# Mutating a helical minibinder against a DUF1798 protein

A surface that mixes aromatic and aliphatic side chains with charged and polar ones poses a double problem: a binder must cover the nonpolar groups without depriving their polar neighbours of partners. The site studied here, on a DUF1798 domain-containing protein from Alkalihalobacillus, was of this kind, and the ligand was an 89-residue minibinder. All structures and binding outcomes were computed, and none was measured.

Target sequence: MTEEQLQQLRDVNKALRDKNEFAHDFFVHKARQEGYEPDFFGKVKPFTDEVTELTALWERLVESFVREYKPNQLYANQITQTVDNFETVAIKSFYGNTSLKRQLETFKSIKYVLSQVDEALNNLTN

Starting binder sequence: SSELLEILERFEEKLANRGNTIVEMFKIMELLEKLLERISGSSSEDREDIRELKRLLHEAIATDDEEEQEEIEEKMERVLERIKRRNKQ

Here is the predicted structure of the unmutated complex.
């Protein structure tokens, strides 16, 4: 990977951390409020489309990173599962009758993998 | 109404292809939301039924239980039949 590609991975990884935090906060504080109605074209679709683009880029970059550097505690199955988790979380976070327990577990699983990517990238510079 | 029946047939086709990933349900929701925006000459009963389809799809998106999803799909099929019958001549 080039330095430019490593920087792209840092940037998309942070962007996805921010999306996961937004989805978590929105689900807990807005979507679950009684009487809340999902705003499909105003919020759900724009957010979901953006996450889809970011996860596609992230997947390509992190797969290359894992293949070349073989970092500890970061495996191919975690990458695939995180992409699947983002697809779920980006949509379901706008629908308040989604299981709270499962959503919180999904946010946490995503956060863990993204932190491992950050940590592995930081180890390259140290 | 021809446009309505065409969109309902596309909805039915996607619903019947039960590889129901969250992404596929999202695409179906997009079709329903577009339909709600474009209903102008339709009966108040058609508009209410399309809102019912939207509500049912929201429930299907929210649940993780396959039995609940199947039950919701059966309800959606009944609503679709009602709309189609009302709009056939």
């Amino acid at each position: 990977m080039t330095e430019e590609q490593l920087q792209q991975l840092r940037d998309v990884n942070k962007a996805l951390r921010d999306k996961n935090e937004f989805a978590h906060d929105f689900f807990v504080h807005k979507a679950r409020q009684e009487g809340y109605e999902p705003d499909f074209f105003g919020k759900v679709k724009p957010f979901t489309d953006e996450v889809t683009e970011l996860t596609a880029l992230w997947e390509r970059l992190v797969e290359s990173f894992v293949r070349e550097y073989k970092p500890n505690q970061l495996y191919a199955n975690q990458i695939t599962q995180t992409v699947d988790n983002f697809e779920t979380v980006a949509i379901k976070s706008f629908y308040g009758n989604t299981s709270l327990k499962r959503q919180l577990e999904t946010f946490k699983s995503i956060k863990y993998v993204l932190s491992q990517v950050d940590e592995a990238l930081n180890n390259l510079t140290n | 109404s021809s446009e309505l029946l065409e969109i309902l047939e596309r909805f039915e086709e996607k619903l019947a292809n039960r590889g129901n990933t969250i992404v596929e349900m999202f695409k179906i929701m997009e079709l329903l939301e577009k339909l709600l925006e474009r209903i102008s000459g339709s009966s108040s009963e058609d508009r209410e039924d399309i809102r019912e389809l939207k509500r049912l799809l929201h429930e299907a998106i929210a649940t993780d239980d396959e039995e609940e999803q199947e039950e919701i799909e059966e309800k959606m099929e009944r609503v679709l039949e009602r709309i189609k019958r009302r709009n056939k001549q």

Each trial mutated the working design, meaning the best so far, and was compared with it. Mutated positions are the binder's, and the residues they touched are the target's.

1. D to R at position 64 altered a loop residue that formed salt bridges with target K92 and R102. With this mutation, the predicted association deteriorated sharply. No reliable bound arrangement emerged, plausibly because a positive charge now faced positive partners.

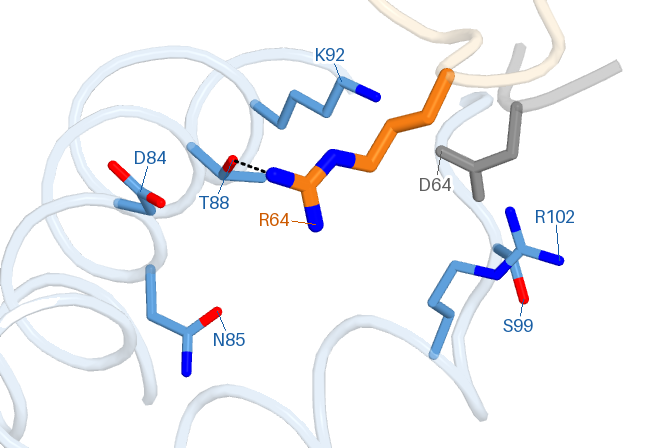
D to R at position 64 near target K92 and R102, with the old side chain gray, the new one orange and target residues blue. Dashes in these pictures mark polar contacts in a single prediction; a bond that most other predictions lack is treated as absent in the text.

2. I to T at position 61, in helix 3, replaced a residue that lay against target Y95 and hydrogen-bonded through its backbone to K92. The mutation was predicted to be strongly detrimental, and the binder could not be placed with confidence. Threonine, smaller and more polar, probably covered the tyrosine ring poorly.

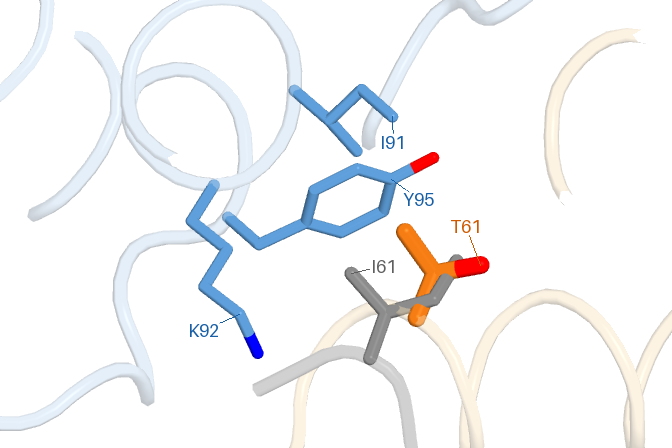
I to T at position 61, with target I91, K92 and Y95.

3. Helix 2 received I to P at position 22, F to V at 26, E to L at 30 and E to A at 37. I22 had touched target E87, I91 and K92; F26 had met F40, V44, K45, T48 and I91; E30 had touched F40 and paired with K45; and E37 had rested on F41. Together they produced weaker predicted binding, with no dependable model of the complex. Lost nonpolar surface or the lost salt bridge may have contributed.

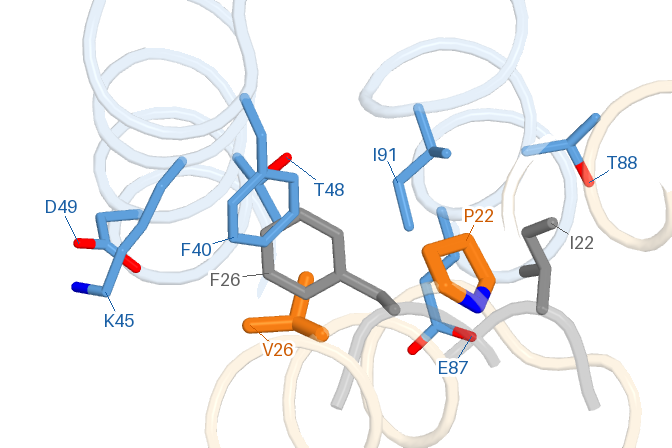
F to V at position 26 and I to P at 22, with target F40, T48, E87 and I91.

4. E to Q at position 59 neutralized a helix 3 residue that only grazed target N97. This binder was expected to engage the target about as tightly as the working design, and was not retained. Glutamine remained just as peripheral, suggesting that charge alone mattered little here.

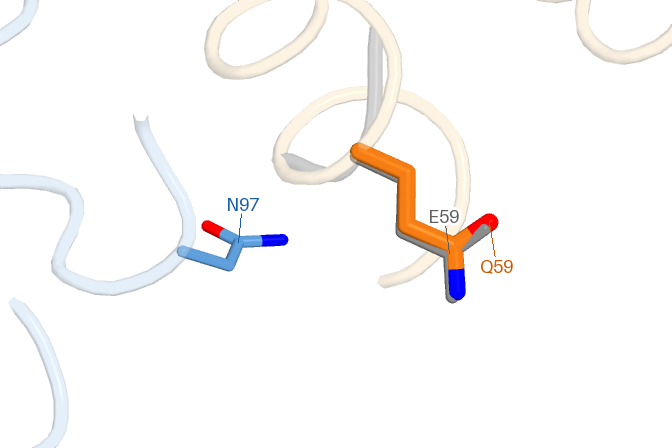
E to Q at position 59, with target N97.

5. D to V at position 64 removed the carboxylate that paired with target K92 and R102. The modelled association deteriorated, and the binder's placement became uncertain. Valine adds no repulsive charge, so the aspartate's attraction itself appeared to matter.

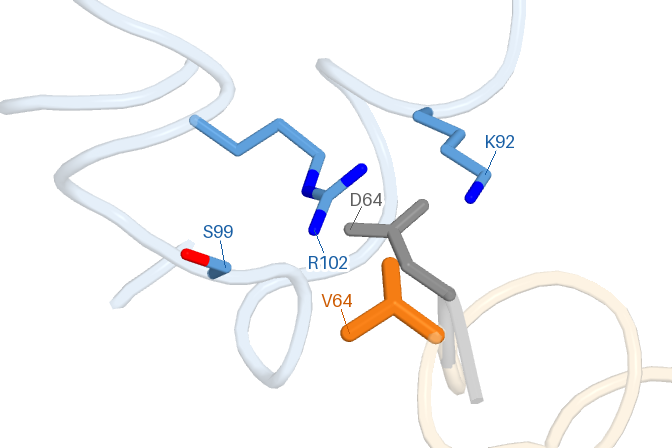
D to V at position 64, with target K92, S99 and R102.

6. E to D at position 59 shortened the side chain that skimmed target N97. The mutation was predicted to be beneficial and entered the working design. Aspartate hydrogen-bonded to N97, presumably because its shorter reach positioned the carboxylate better.

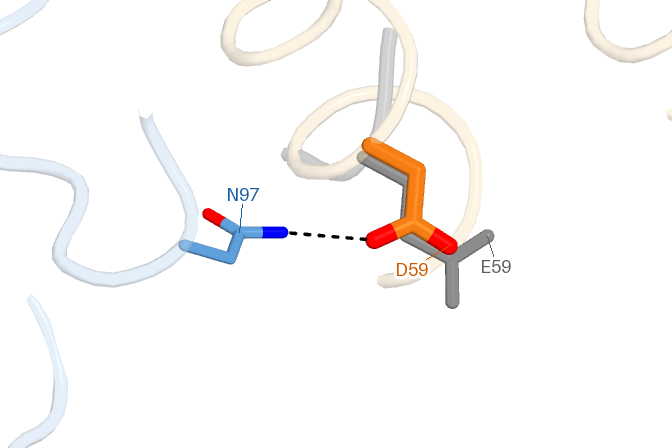
E to D at position 59, with target N97.

7. This trial combined I to P at position 22, M to L at 25, F to M at 26 and I to L at 50. I22 had adjoined target E87, I91 and K92, and F26 the patch around F40 and I91; the other two had no persistent contact. The result was much tighter predicted binding, and all four were carried forward. P22 met target T88 and I91, while M26 kept the phenylalanine's partners except K45. Binder A62 gained a backbone hydrogen bond to T98, although E30 lost its salt bridge and E37 loosened from F41. The binder may have seated itself differently, but no single mutation could be credited.

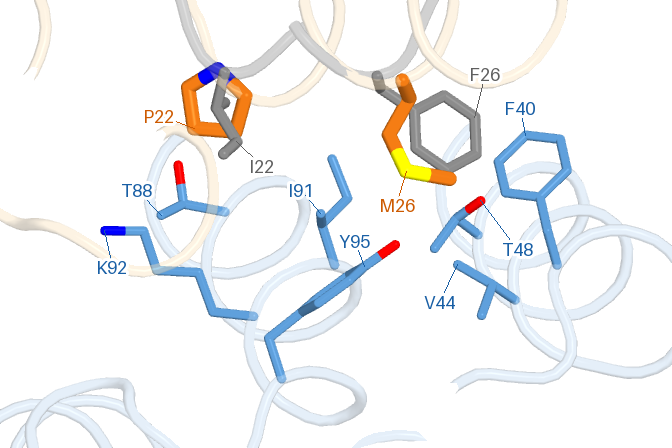
F to M at position 26 and I to P at 22, with target F40, V44, T48, T88 and I91.

8. Next came P to E at position 22, E to R at 33, E to D at 37 and D to S at 64. P22 had contacted target T88 and I91, E33 both F40 and F41, E37 marginally F41, and D64 the basic pair K92 and R102. The variant was predicted to engage far less tightly and yielded no trustworthy complex. Losing the charge at 64 was a plausible cause, as was placing an acid beside I91.

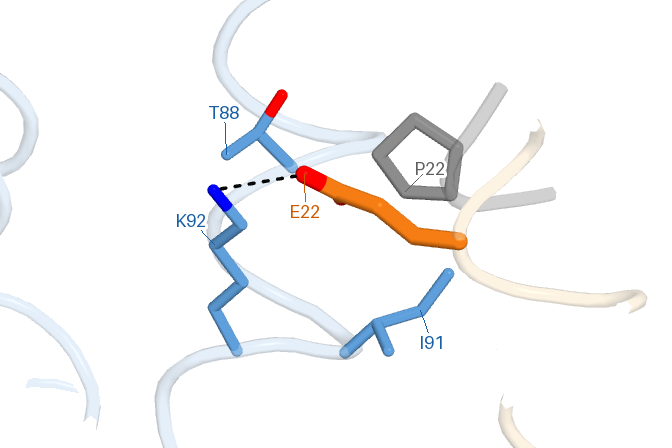
P to E at position 22, with target T88, I91 and K92.

9. M to Q at position 26 accompanied H to E at 58, I to L at 61 and D to E at 64. M26 had covered target F40, V44, T48 and I91, H58 had touched P38 and Y95, I61 had touched Y95, and D64 had paired with K92 and R102. With these mutations, the computed association deteriorated. L61 and E64 preserved their predecessors' contacts, but Q26 lost V44 while hydrogen-bonding to T48, and E58 lost P38. Reduced nonpolar coverage may have been responsible.

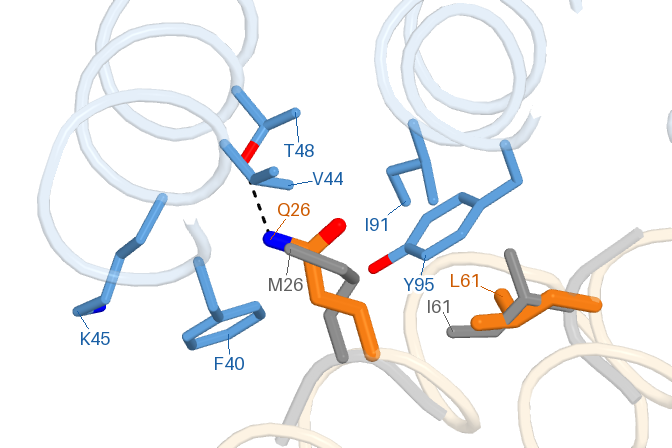
M to Q at position 26 and I to L at 61, with target F40, V44, T48 and Y95.

10. M to Y at position 26 put a ring where methionine had met target F40, V44, T48 and I91. The mutation was predicted to be detrimental. Tyrosine kept those partners, reached K45 and hydrogen-bonded to D49, yet binder A62 lost its contact with T98. The rigid ring may have shifted the binder at a cost elsewhere.

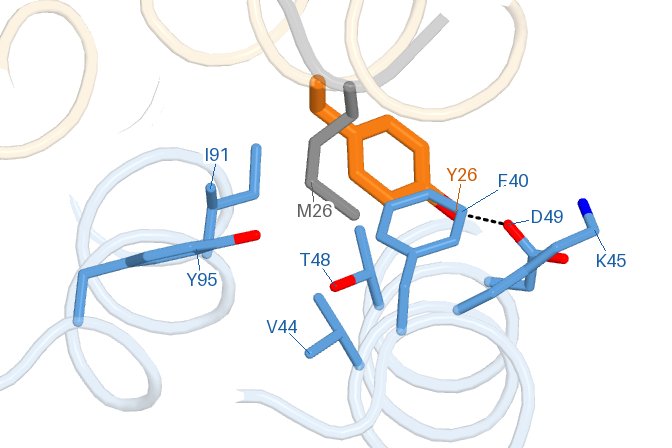
M to Y at position 26, with target F40, K45, D49 and I91.

11. V to Y at position 23 was joined by E to N at 33, H to E at 58 and D to M at 64. V23 had brushed target E87 and I91, E33 had touched F40 and F41, H58 had touched P38 and Y95, and D64 had paired with K92 and R102. The set produced much weaker predicted binding. Y23 gained a backbone hydrogen bond to E87, but N33 lost F40, E58 lost P38, and M64 lay against K92, R102 and Q103 without salt bridges. That last loss probably contributed, given trial 5.

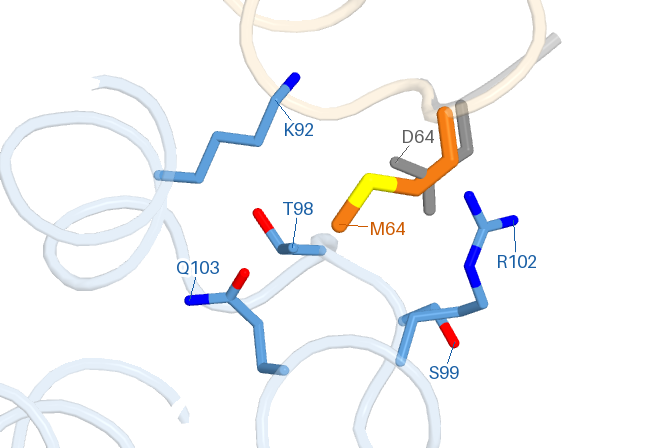
D to M at position 64, with target K92, R102 and Q103.

12. M to W at position 26 enlarged the side chain facing target F40, V44, T48 and I91. This binder was expected to engage far less tightly than the working design. Tryptophan reached K45 but lost V44, and the bond from binder A62 to T98 disappeared again. The indole was probably too bulky to settle into the patch.

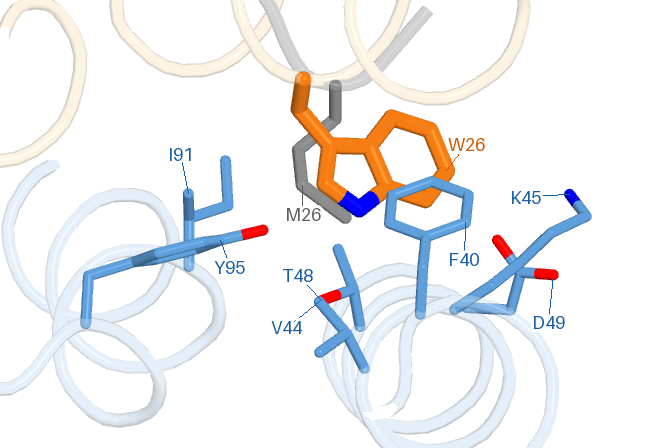
M to W at position 26, with target F40, V44, K45 and I91.

13. M to L at position 26 came with L to I at 32, S to D at 40 and D to A at 59. M26 had covered target F40, V44, T48 and I91, and D59 had bonded to N97; the others made no lasting contact. The predicted association held, and the working design was kept. L26 retained methionine's partners and binder E30 regained its salt bridge to K45, but A59 left N97. Gains and losses may have cancelled.

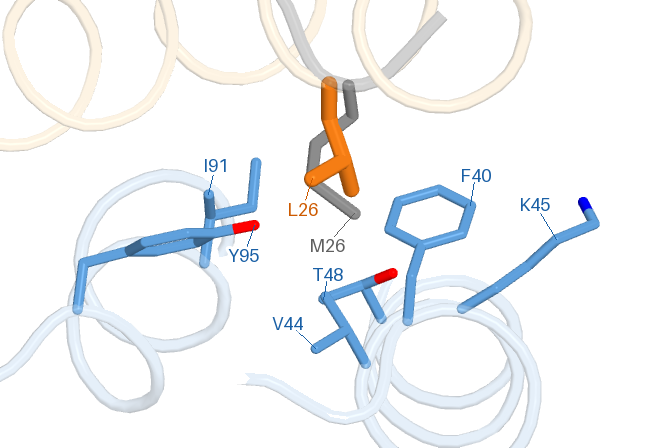
M to L at position 26, with target F40, V44, T48 and I91.

14. A to N at position 62 enlarged a helix 3 residue that sat against target N97 and T98 and bonded to T98 through its backbone. The mutation was predicted to be strongly detrimental. Asparagine touched Y95 and bonded to the N97 backbone, but it lost T98, and binder D59 lost its bond to N97. A small side chain apparently let the helix approach this loop closely.

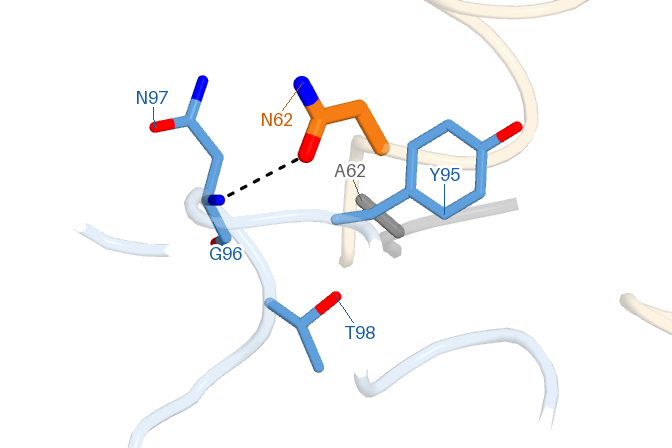
A to N at position 62, with target Y95, N97 and T98.

15. M to L at position 26 was made alone, at the residue contacting target F40, V44, T48 and I91. It produced tighter predicted binding and joined the working design. Leucine kept the same partners, while binder V23 settled against I91, K34 reached F41 and E30 paired with K45. That salt bridge had also returned with tyrosine and tryptophan, so leucine's compact shape was the likelier explanation. The companion mutations in trial 13, perhaps the alanine at 59, had evidently offset this gain.

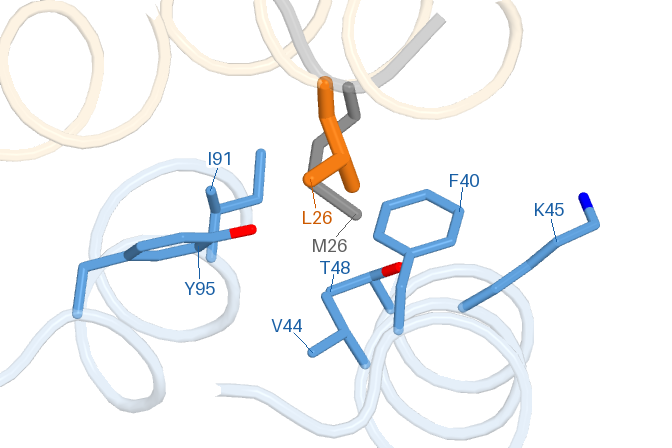
M to L at position 26, with target F40, V44, K45 and I91.

16. E to Q at position 37 neutralized a helix 2 residue resting on target F41. The variant was expected to engage about as tightly as the working design, and was not adopted. Glutamine kept the contact, which probably depended on shape more than charge.

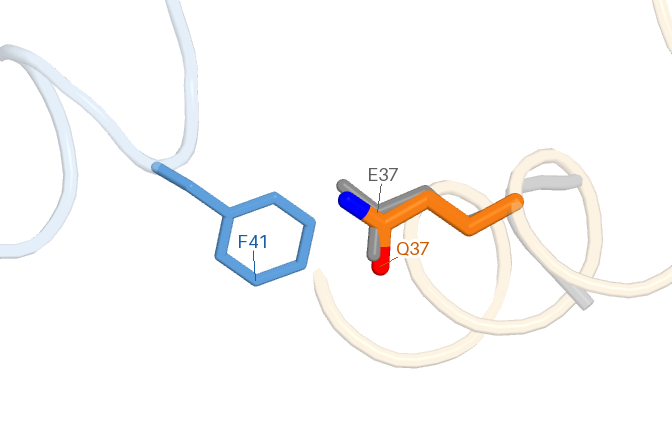
E to Q at position 37, with target F41.

The best design came from trial 15 and carried P22, L25, L26, L50 and D59. Its interface was modelled with confidence, and its predicted binding was far better than that of the starting design.

Final binder sequence: SSELLEILERFEEKLANRGNTPVELLKIMELLEKLLERISGSSSEDREDLRELKRLLHDAIATDDEEEQEEIEEKMERVLERIKRRNKQ

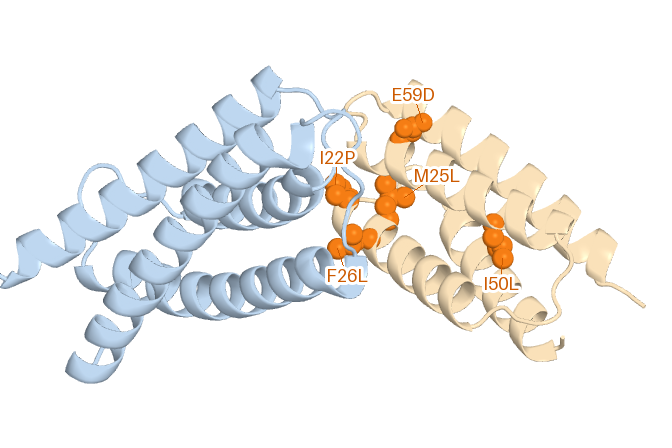
The final complex, with the target pale blue, the binder pale orange and side chains differing from the start as orange spheres.

On helix 2, the predictions favored a medium-sized aliphatic residue at binder position 26, against target F40, V44, T48 and I91. Leucine surpassed methionine, whereas tyrosine and especially tryptophan fell short of it. Binder V23, M29, E30, E33, K34 and E37 extended this face, with E30 pairing with target K45. Proline at 22 belonged to a favorable set but was never tested alone.

On helix 3 and the following loop, the predictions favored nonpolar bulk at binder position 61 against target Y95, a small residue at 62 beside N97 and T98, a short hydrogen-bond acceptor at 59 for N97, and an acid at 64 facing K92 and R102. They argued against threonine at 61, asparagine at 62, and removing or reversing the charge at 64.